Designing a minibinder against a bacterial NIPSNAP family protein

The target is a bacterial NIPSNAP family protein: MSAIDDDARRLVEIRAYRLKPGTRDDFHAAVTHDALPMVRAYGMDVVTHGPVPNDDNGYFLVRSFASLAELTAQEDEFYGSAPWREGPRESLVSRIETYVDTLLWLGPAAIADLRAGNPPPSVVA

The starting binder is: MEELSKEEKDKKFQKKHDARVSKIIKNSSPKKRKKIKKIYKKLKEKFPDEEFDFPFETIFMIILTIILRSGDDDDDIEIDFTKKYNPPK

Predicted complex (target, then binder):
Amino acid sequence: MSAIDDDARRLVEIRAYRLKPGTRDDFHAAVTHDALPMVRAYGMDVVTHGPVPNDDNGYFLVRSFASLAELTAQEDEFYGSAPWREGPRESLVSRIETYVDTLLWLGPAAIADLRAGNPPPSVVA
Amino acid sequence: MEELSKEEKDKKFQKKHDARVSKIIKNSSPKKRKKIKKIYKKLKEKFPDEEFDFPFETIFMIILTIILRSGDDDDDIEIDFTKKYNPPK
């Protein structure tokens, strides 16, 4: 797909984590205070992040990128970097059982809605 | 507190999820209802039943939030692919 034809849309990564029991509060603090400032300094757009309201061990991170190539390059560079690997990595990764990335294309209005709803709104009616 | 088997916990979780989703769909506009059902079907095709509590539930609820906060005429959501990833070493 030509970027010119859909230049307003961005590739959004939803990273869904399953955390080890009892670790989410510490994980959230470390993500917020230690990891995400580094992620942003590497040029990544952190749209929203937080605990999953209906799952005590669930957490999410939403980032946006111009393309799959940019996502791949930025994540490979960041997660392979010495500041990450020698800094907060062990603290964060030790609390993760697994995570799954889902990619979708969103327009700027949808991304702005996600960004404005940080933390995400409750879906419990 | 009574201890439930994994199967009983999974059924209880699914029932609670179904009730929540049904209420949201019932209260949504016809255009949003159509978008929600389309996304639910697509994600169900991608994830086996044993992955319902994770990652299906998490991914679906985030996308549902996008749909509920959008305008009825806003751009459609396009899922390119889903990817499973184990933590890096």
């Amino acid at each position: 797909m030509s970027a010119i034809d859909d230049d307003a849309r961005r590739l959004v990564e939803i990273r869904a984590y399953r955390l080890k029991p009892g670790t989410r509060d510490d994980f959230h603090a470390a993500v917020t205070h230690d990891a995400l400032p580094m992620v942003r300094a590497y040029g990544m757009d952190v749209v929203t992040h937080g605990p999953v309201p209906n799952d005590d061990n669930g957490y999410f991170l939403v980032r946006s990128f111009a393309s799959l190539a940019e996502l791949t390059a930025q994540e490979d560079e960041f997660y392979g970097s010495a500041p990450w690997r020698e800094g907060p990595r062990e603290s964060l990764v030790s609390r993760i059982e697994t995570y799954v990335d889902t990619l979708l294309w969103l327009g700027p209005a949808a991304i702005a809605d996600l960004r404005a709803g940080n933390p995400p709104p409750s879906v419990v009616a | 507190m009574e201890e439930l088997s994994k199967e009983e916990k999974d059924k209880k979780f699914q029932k609670k999820h179904d009730a929540r989703v049904s209420k949201i769909i019932k209260n949504s506009s016809p255009k949003k209802r159509k978008k929600i059902k389309k996304i639910y079907k697509k994600l169900k095709e991608k994830f086996p039943d044993e992955e319902f509590d994770f990652p299906f539930e998490t991914i679906f609820m985030i996308i549902l939030t996008i749909i509920l906060r959008s305008g009825d005429d806003d751009d459609d959501i396009e899922i390119d692919f889903t990817k499973k990833y184990n933590p890096p070493k």

All structures and binding outcomes described here are computed predictions, not measurements.

1. The starting binder is our first reference. I77F and P88V alter its loops, where I77 rests against target L106 and P88 makes a backbone hydrogen bond to target R89. The mutant is predicted to stick about as well as the reference. F77 still meets L106, and V88 trades the hydrogen bond for contact with target V93. Neither swap is kept.

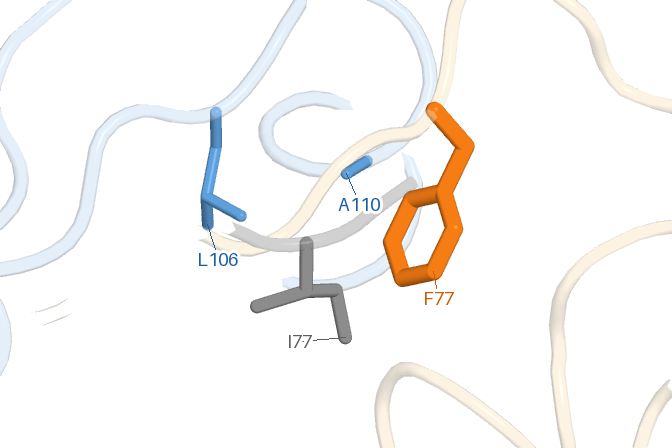
I77F near target L106 and A110, with the old side chain gray, the new one orange and target residues blue. The close-ups each come from a single predicted structure, whose polar contacts are dashed; the text goes by what most predictions agree on, which may be fewer bonds.

2. Binder loop residue I79 contacts target L104, while Y85 grazes target Y99 and V100. Modeling I79T with Y85F appears to leave binding unaffected. T79 loses its contact, but F85 settles against V100 and binder F81 reaches L104, which may compensate. The reference stands.

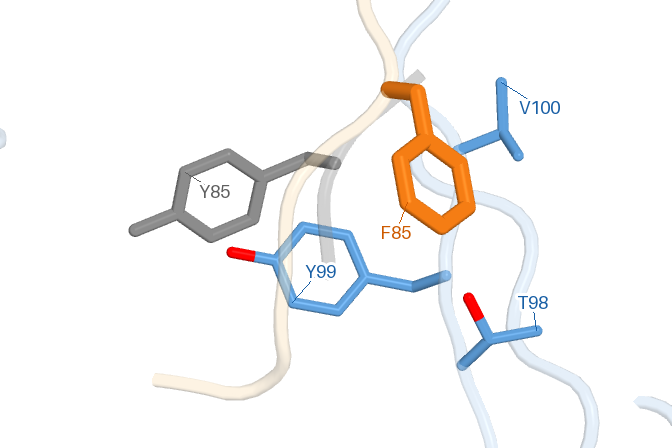
Y85F beside target T98, Y99 and V100.

3. P87Y and P88W put aromatic rings in the binder's tail, where P87 skims target T98 and Y99 and P88 bonds to target R89. Predicted affinity stays about the same. W88 exchanges that bond for target V93 and I96, perhaps an even trade, while Y87 only brushes Y99. Both prolines stay.

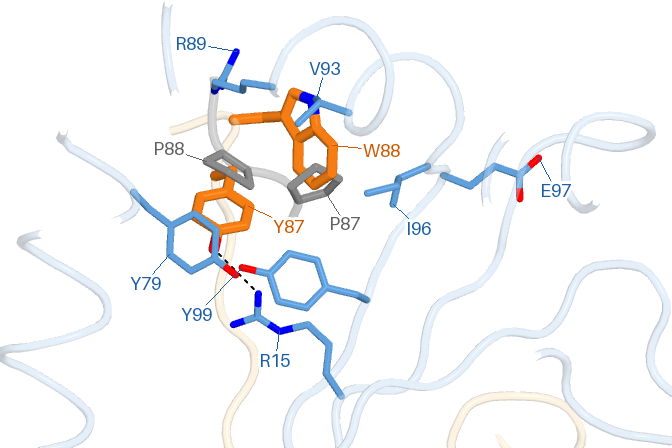
P87Y and P88W near target R89, V93, I96 and Y99.

4. Next come R20K in helix 1 and E57A in helix 3. Binder R20 lies against target V123 and V124, and E57 grazes target N54. Computed binding is flat. K20 holds only V123 and A57 has no steady partner, suggesting that the lost contacts matter little. Neither swap carries forward.

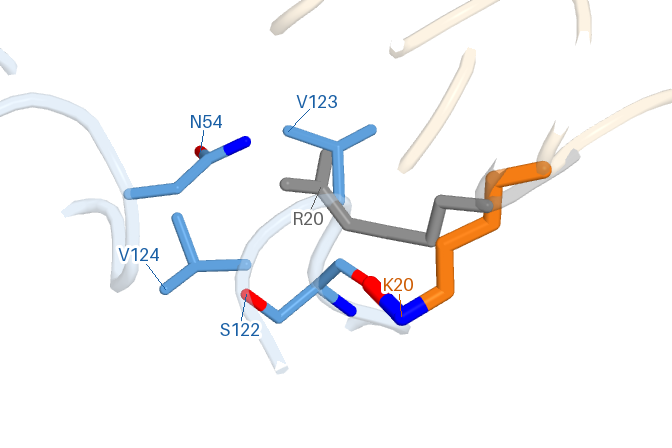
R20K near target N54, V123 and V124.

5. Y85R and P87K add positive charge at binder tail positions that lightly touch target T98 to V100. This mutant is expected to hold about as well as the reference, which stays. R85 forms a salt bridge with target D101, and K87 a backbone hydrogen bond to target Y99. Repulsion between R85 and target R15 may cancel these gains.

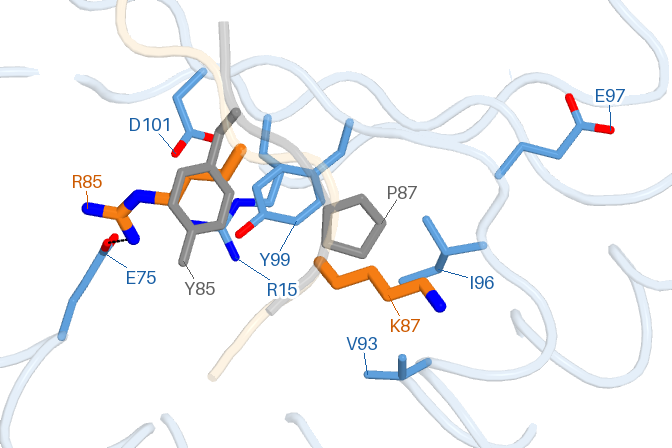
Y85R and P87K near target R15, Y99 and D101.

6. I66V shortens a helix 3 residue that meets target L106, A110 and L114, and D75A removes a loop charge with no steady partner. Modeled binding appears unchanged. V66 retains A110 and L114, so a smaller hydrophobic group seems tolerable, and A75 remains unengaged. Both swaps are set aside.

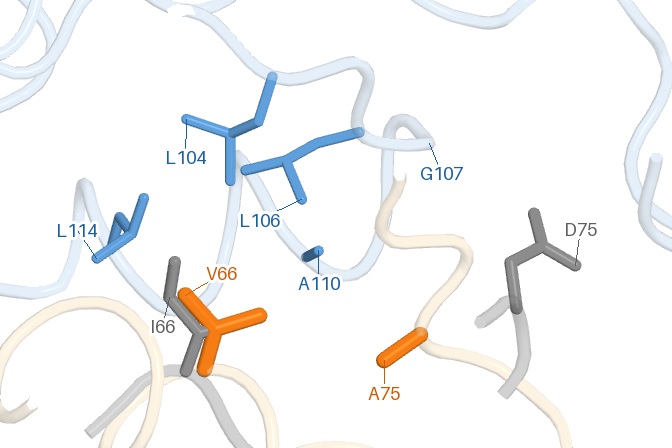
I66V and D75A with target L106, A110 and L114.

7. Consider E78D with D80N. Binder loop residue E78 pairs with target R9 and bonds to the backbone of target W105, which binder strand residue D80 also touches. Predicted affinity holds level. D78 preserves both interactions and leans on W105, possibly offsetting the fainter contact from N80. The reference is unchanged.

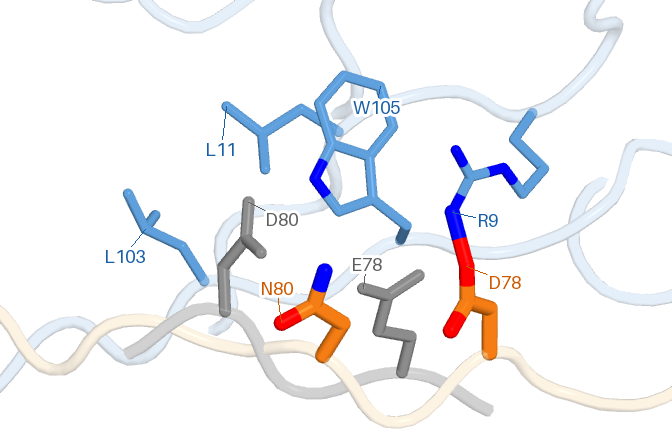
E78D and D80N near target R9, L103 and W105.

8. F13L changes a helix 1 residue that skims target N54, and K89R changes the binder's last residue, which has a backbone hydrogen bond to target R89. Computed binding is up, and this mutant becomes the reference. Binder R89 keeps that bond, adds another to target W84, lies against target Y79 and forms salt bridges with target E75 and D76. Arginine's broad charged group probably suits this acidic patch. L13 has no steady contact, though neither swap is tested alone.

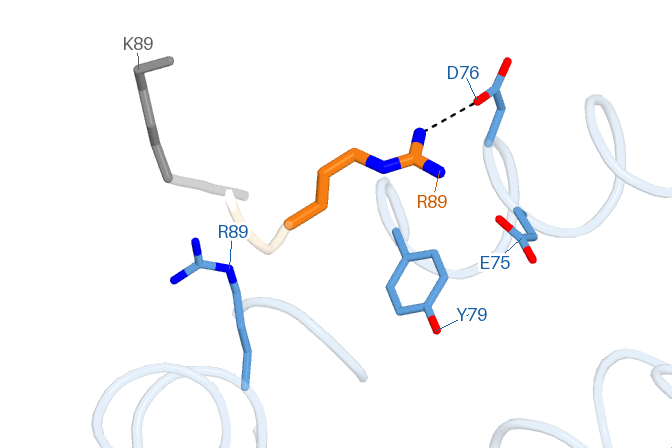
K89R with target E75, D76, Y79 and R89.

9. P55A alters a helix 3 residue touching target V100, and K84R a strand residue bonded to the backbone of target D101. The mutant is predicted to stick better and becomes the reference. R84 keeps the backbone bond, adds a salt bridge with D101 and contacts target L103. A55 lets go of V100, and binder D53 loses its bridge to target R18. The arginine plausibly outweighs these losses, but removing a helical proline could also help.

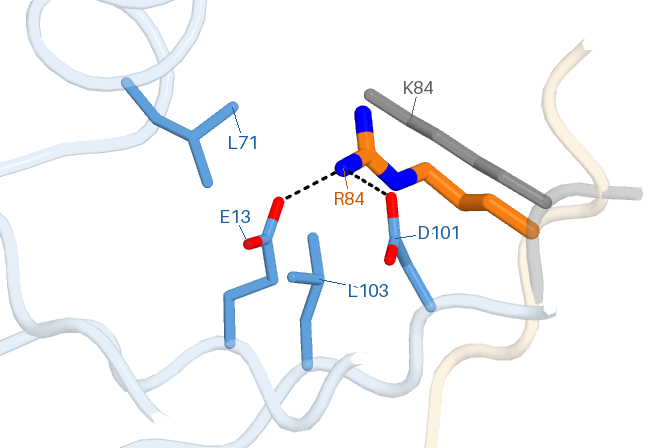
K84R near target D101 and L103.

10. R20M and L64I affect helices 1 and 3, where R20 now only grazes target N54 and V124, and L64 rests on V124. In the model, they impair binding and are dropped. M20 scarcely reaches target V123, I64 disengages, and the shifted binder loses contacts with target P121. Since R20K was tolerated, the loss of leucine's fit may be responsible, although lysine also preserved a charge that methionine lacks.

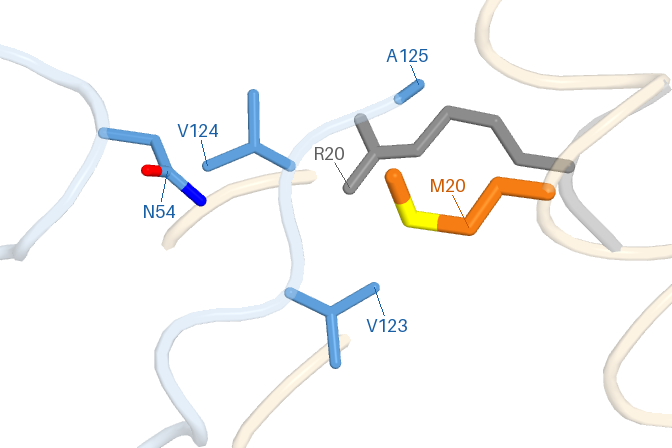
R20M near target N54, V123 and V124.

11. T65D and R89D introduce acids into the binder. T65 in helix 3 contacts target P120, and the terminal R89 bridges to target E75 and D76. Predicted affinity goes down, so the reference stays. The binder shifts, D65 meets target P121, and D89 loses the salt bridges. An acid probably suits neither the acidic patch nor the nonpolar prolines, but the effects cannot be separated.

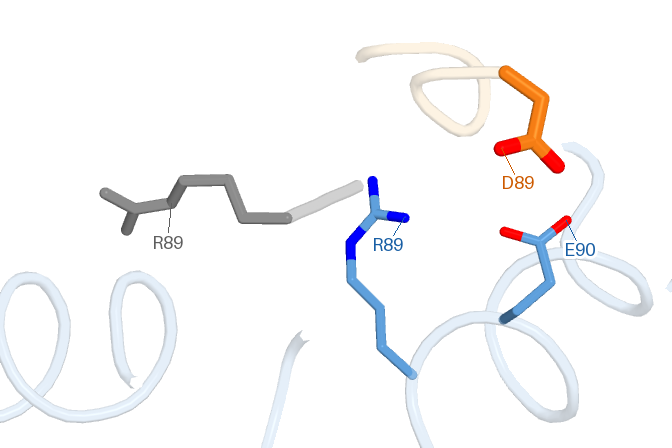
Binder R89D near target R89 and E90.

12. K12I changes a helix 1 residue with no steady target contact, and F81I a strand residue lying on target T102. Computed binding rises, making this the new reference. I12 remains unengaged and I81 still meets T102, so their own contacts do not explain the gain. It may come from a shift that brings binder I59 onto target V100 and binder D75 into a salt bridge with target R9.

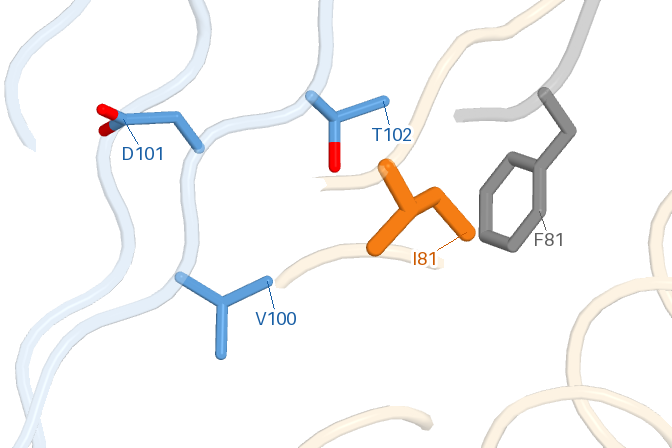
F81I beside target V100, D101 and T102.

13. D75N and E78S neutralize binder loop acids. D75 pairs with target R9 while sitting near target D6, and E78 now skims target L103 and L104. The mutant is predicted to hold less well and is discarded. S78 gains a backbone bond with target W105, but N75 loses the salt bridge. That loss is a likely cause, as D75A was tolerated before the bridge existed.

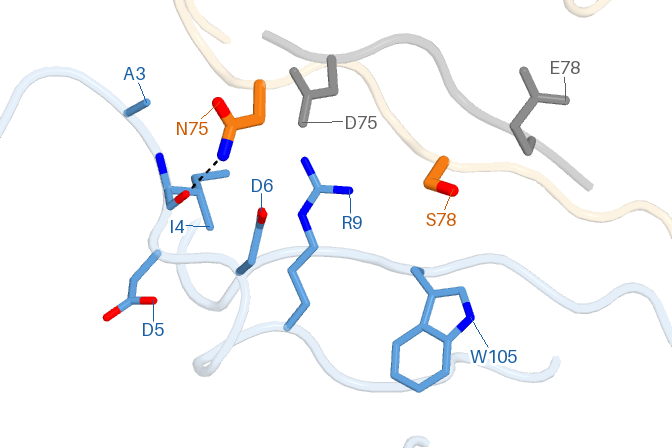
D75N and E78S near target D6, R9 and W105.

14. K46D in helix 2 and E51K in helix 3 reverse charges that have no steady target partner. Modeled binding weakens, and neither is kept. The new residues are also unengaged, so direct contacts offer no explanation. The effect may be indirect, since binder I59 leaves target V100 and binder D75 loses its bridge to target R9.

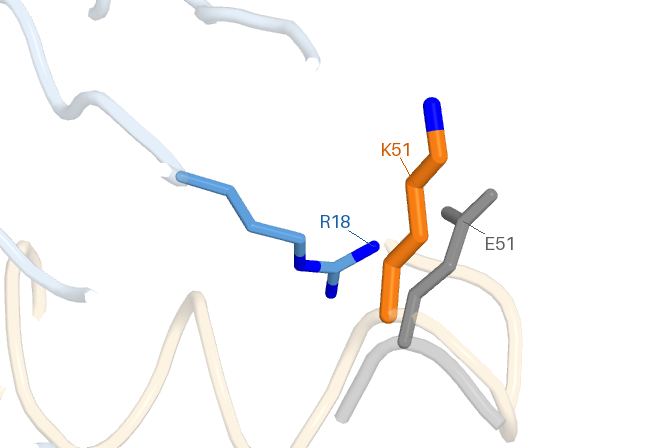
E51K with target R18.

15. K83V replaces a strand residue that brushes target Y99 and V100, and N86R a tail residue without steady contact. Predicted affinity falls sharply, and the reference stands. V83 meets target T102, and R86 bridges to target E75 and D101 but sits near the positive target R15. That repulsion, or a shift that takes binder I59 off V100, may outweigh the new salt bridges.

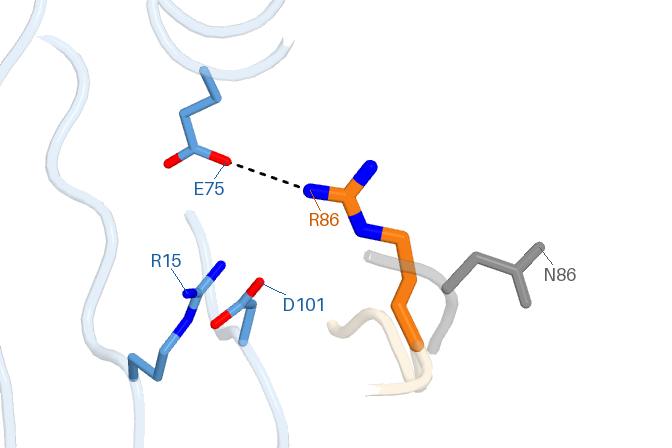
N86R near target R15, E75 and D101.

16. F52E in helix 3 and S70Q in the following loop replace residues with no lasting target contact. Computed binding is down, and both are dropped. E52 remains unengaged and Q70 only grazes target A110, which explains little. The binder shifts, and its I59 again leaves target V100, a possible contributor.

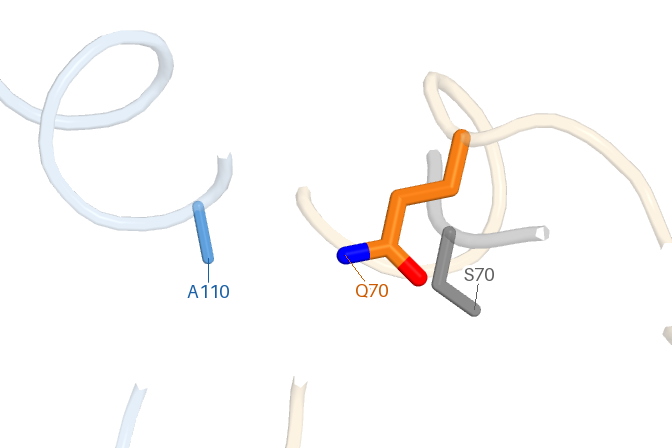
S70Q near target A110.

The best design is mutant 12, which carries K12I, F13L, P55A, F81I, K84R and K89R. It is predicted to bind far better than the start, with a confidently modeled interface.

Its sequence is: MEELSKEEKDKILQKKHDARVSKIIKNSSPKKRKKIKKIYKKLKEKFPDEEFDFAFETIFMIILTIILRSGDDDDDIEIDITKRYNPPR

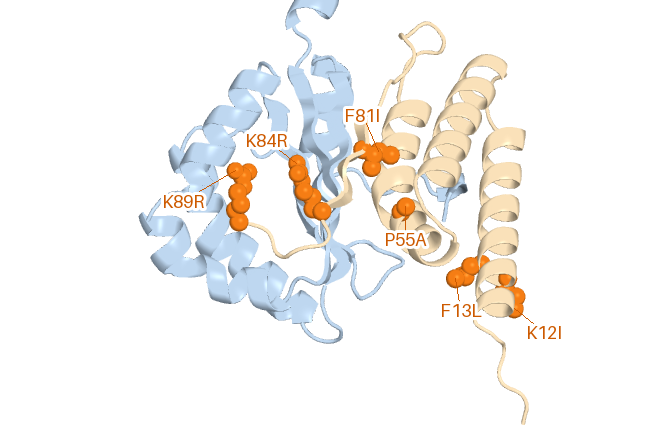
The final complex, with the target pale blue, the binder pale orange and side chains that differ from the start as orange spheres.

What does this target want? The predictions favor a hydrophobic face on binder helix 3: F54 against target A16 to R18, I59 against target V100 and T102, I62 against target I14 and F60, and I66 against target L106 and L114. Binder M61, T65 and L68 cover target P120 and P121. Alongside, nonpolar binder I77, I79 and I81 cover target T102 and L104, while the binder strand pairs with the target backbone from Y99 to L103.

Around this core, they favor matched charges: arginine at binder position 89 for target E75 and D76, arginines at 84 and 69 for target D101 and D113 respectively, and an acid at 75 for target R9. Because swaps come in pairs, these individual roles remain inferences. The predictions disfavor acids at binder positions 65 and 89 together, neutralizing 75 and 78 together, R20M with L64I, and especially K83V with N86R. They also counsel caution with charge changes at binder positions 46, 51 and 52, even though these make no steady contact with the target.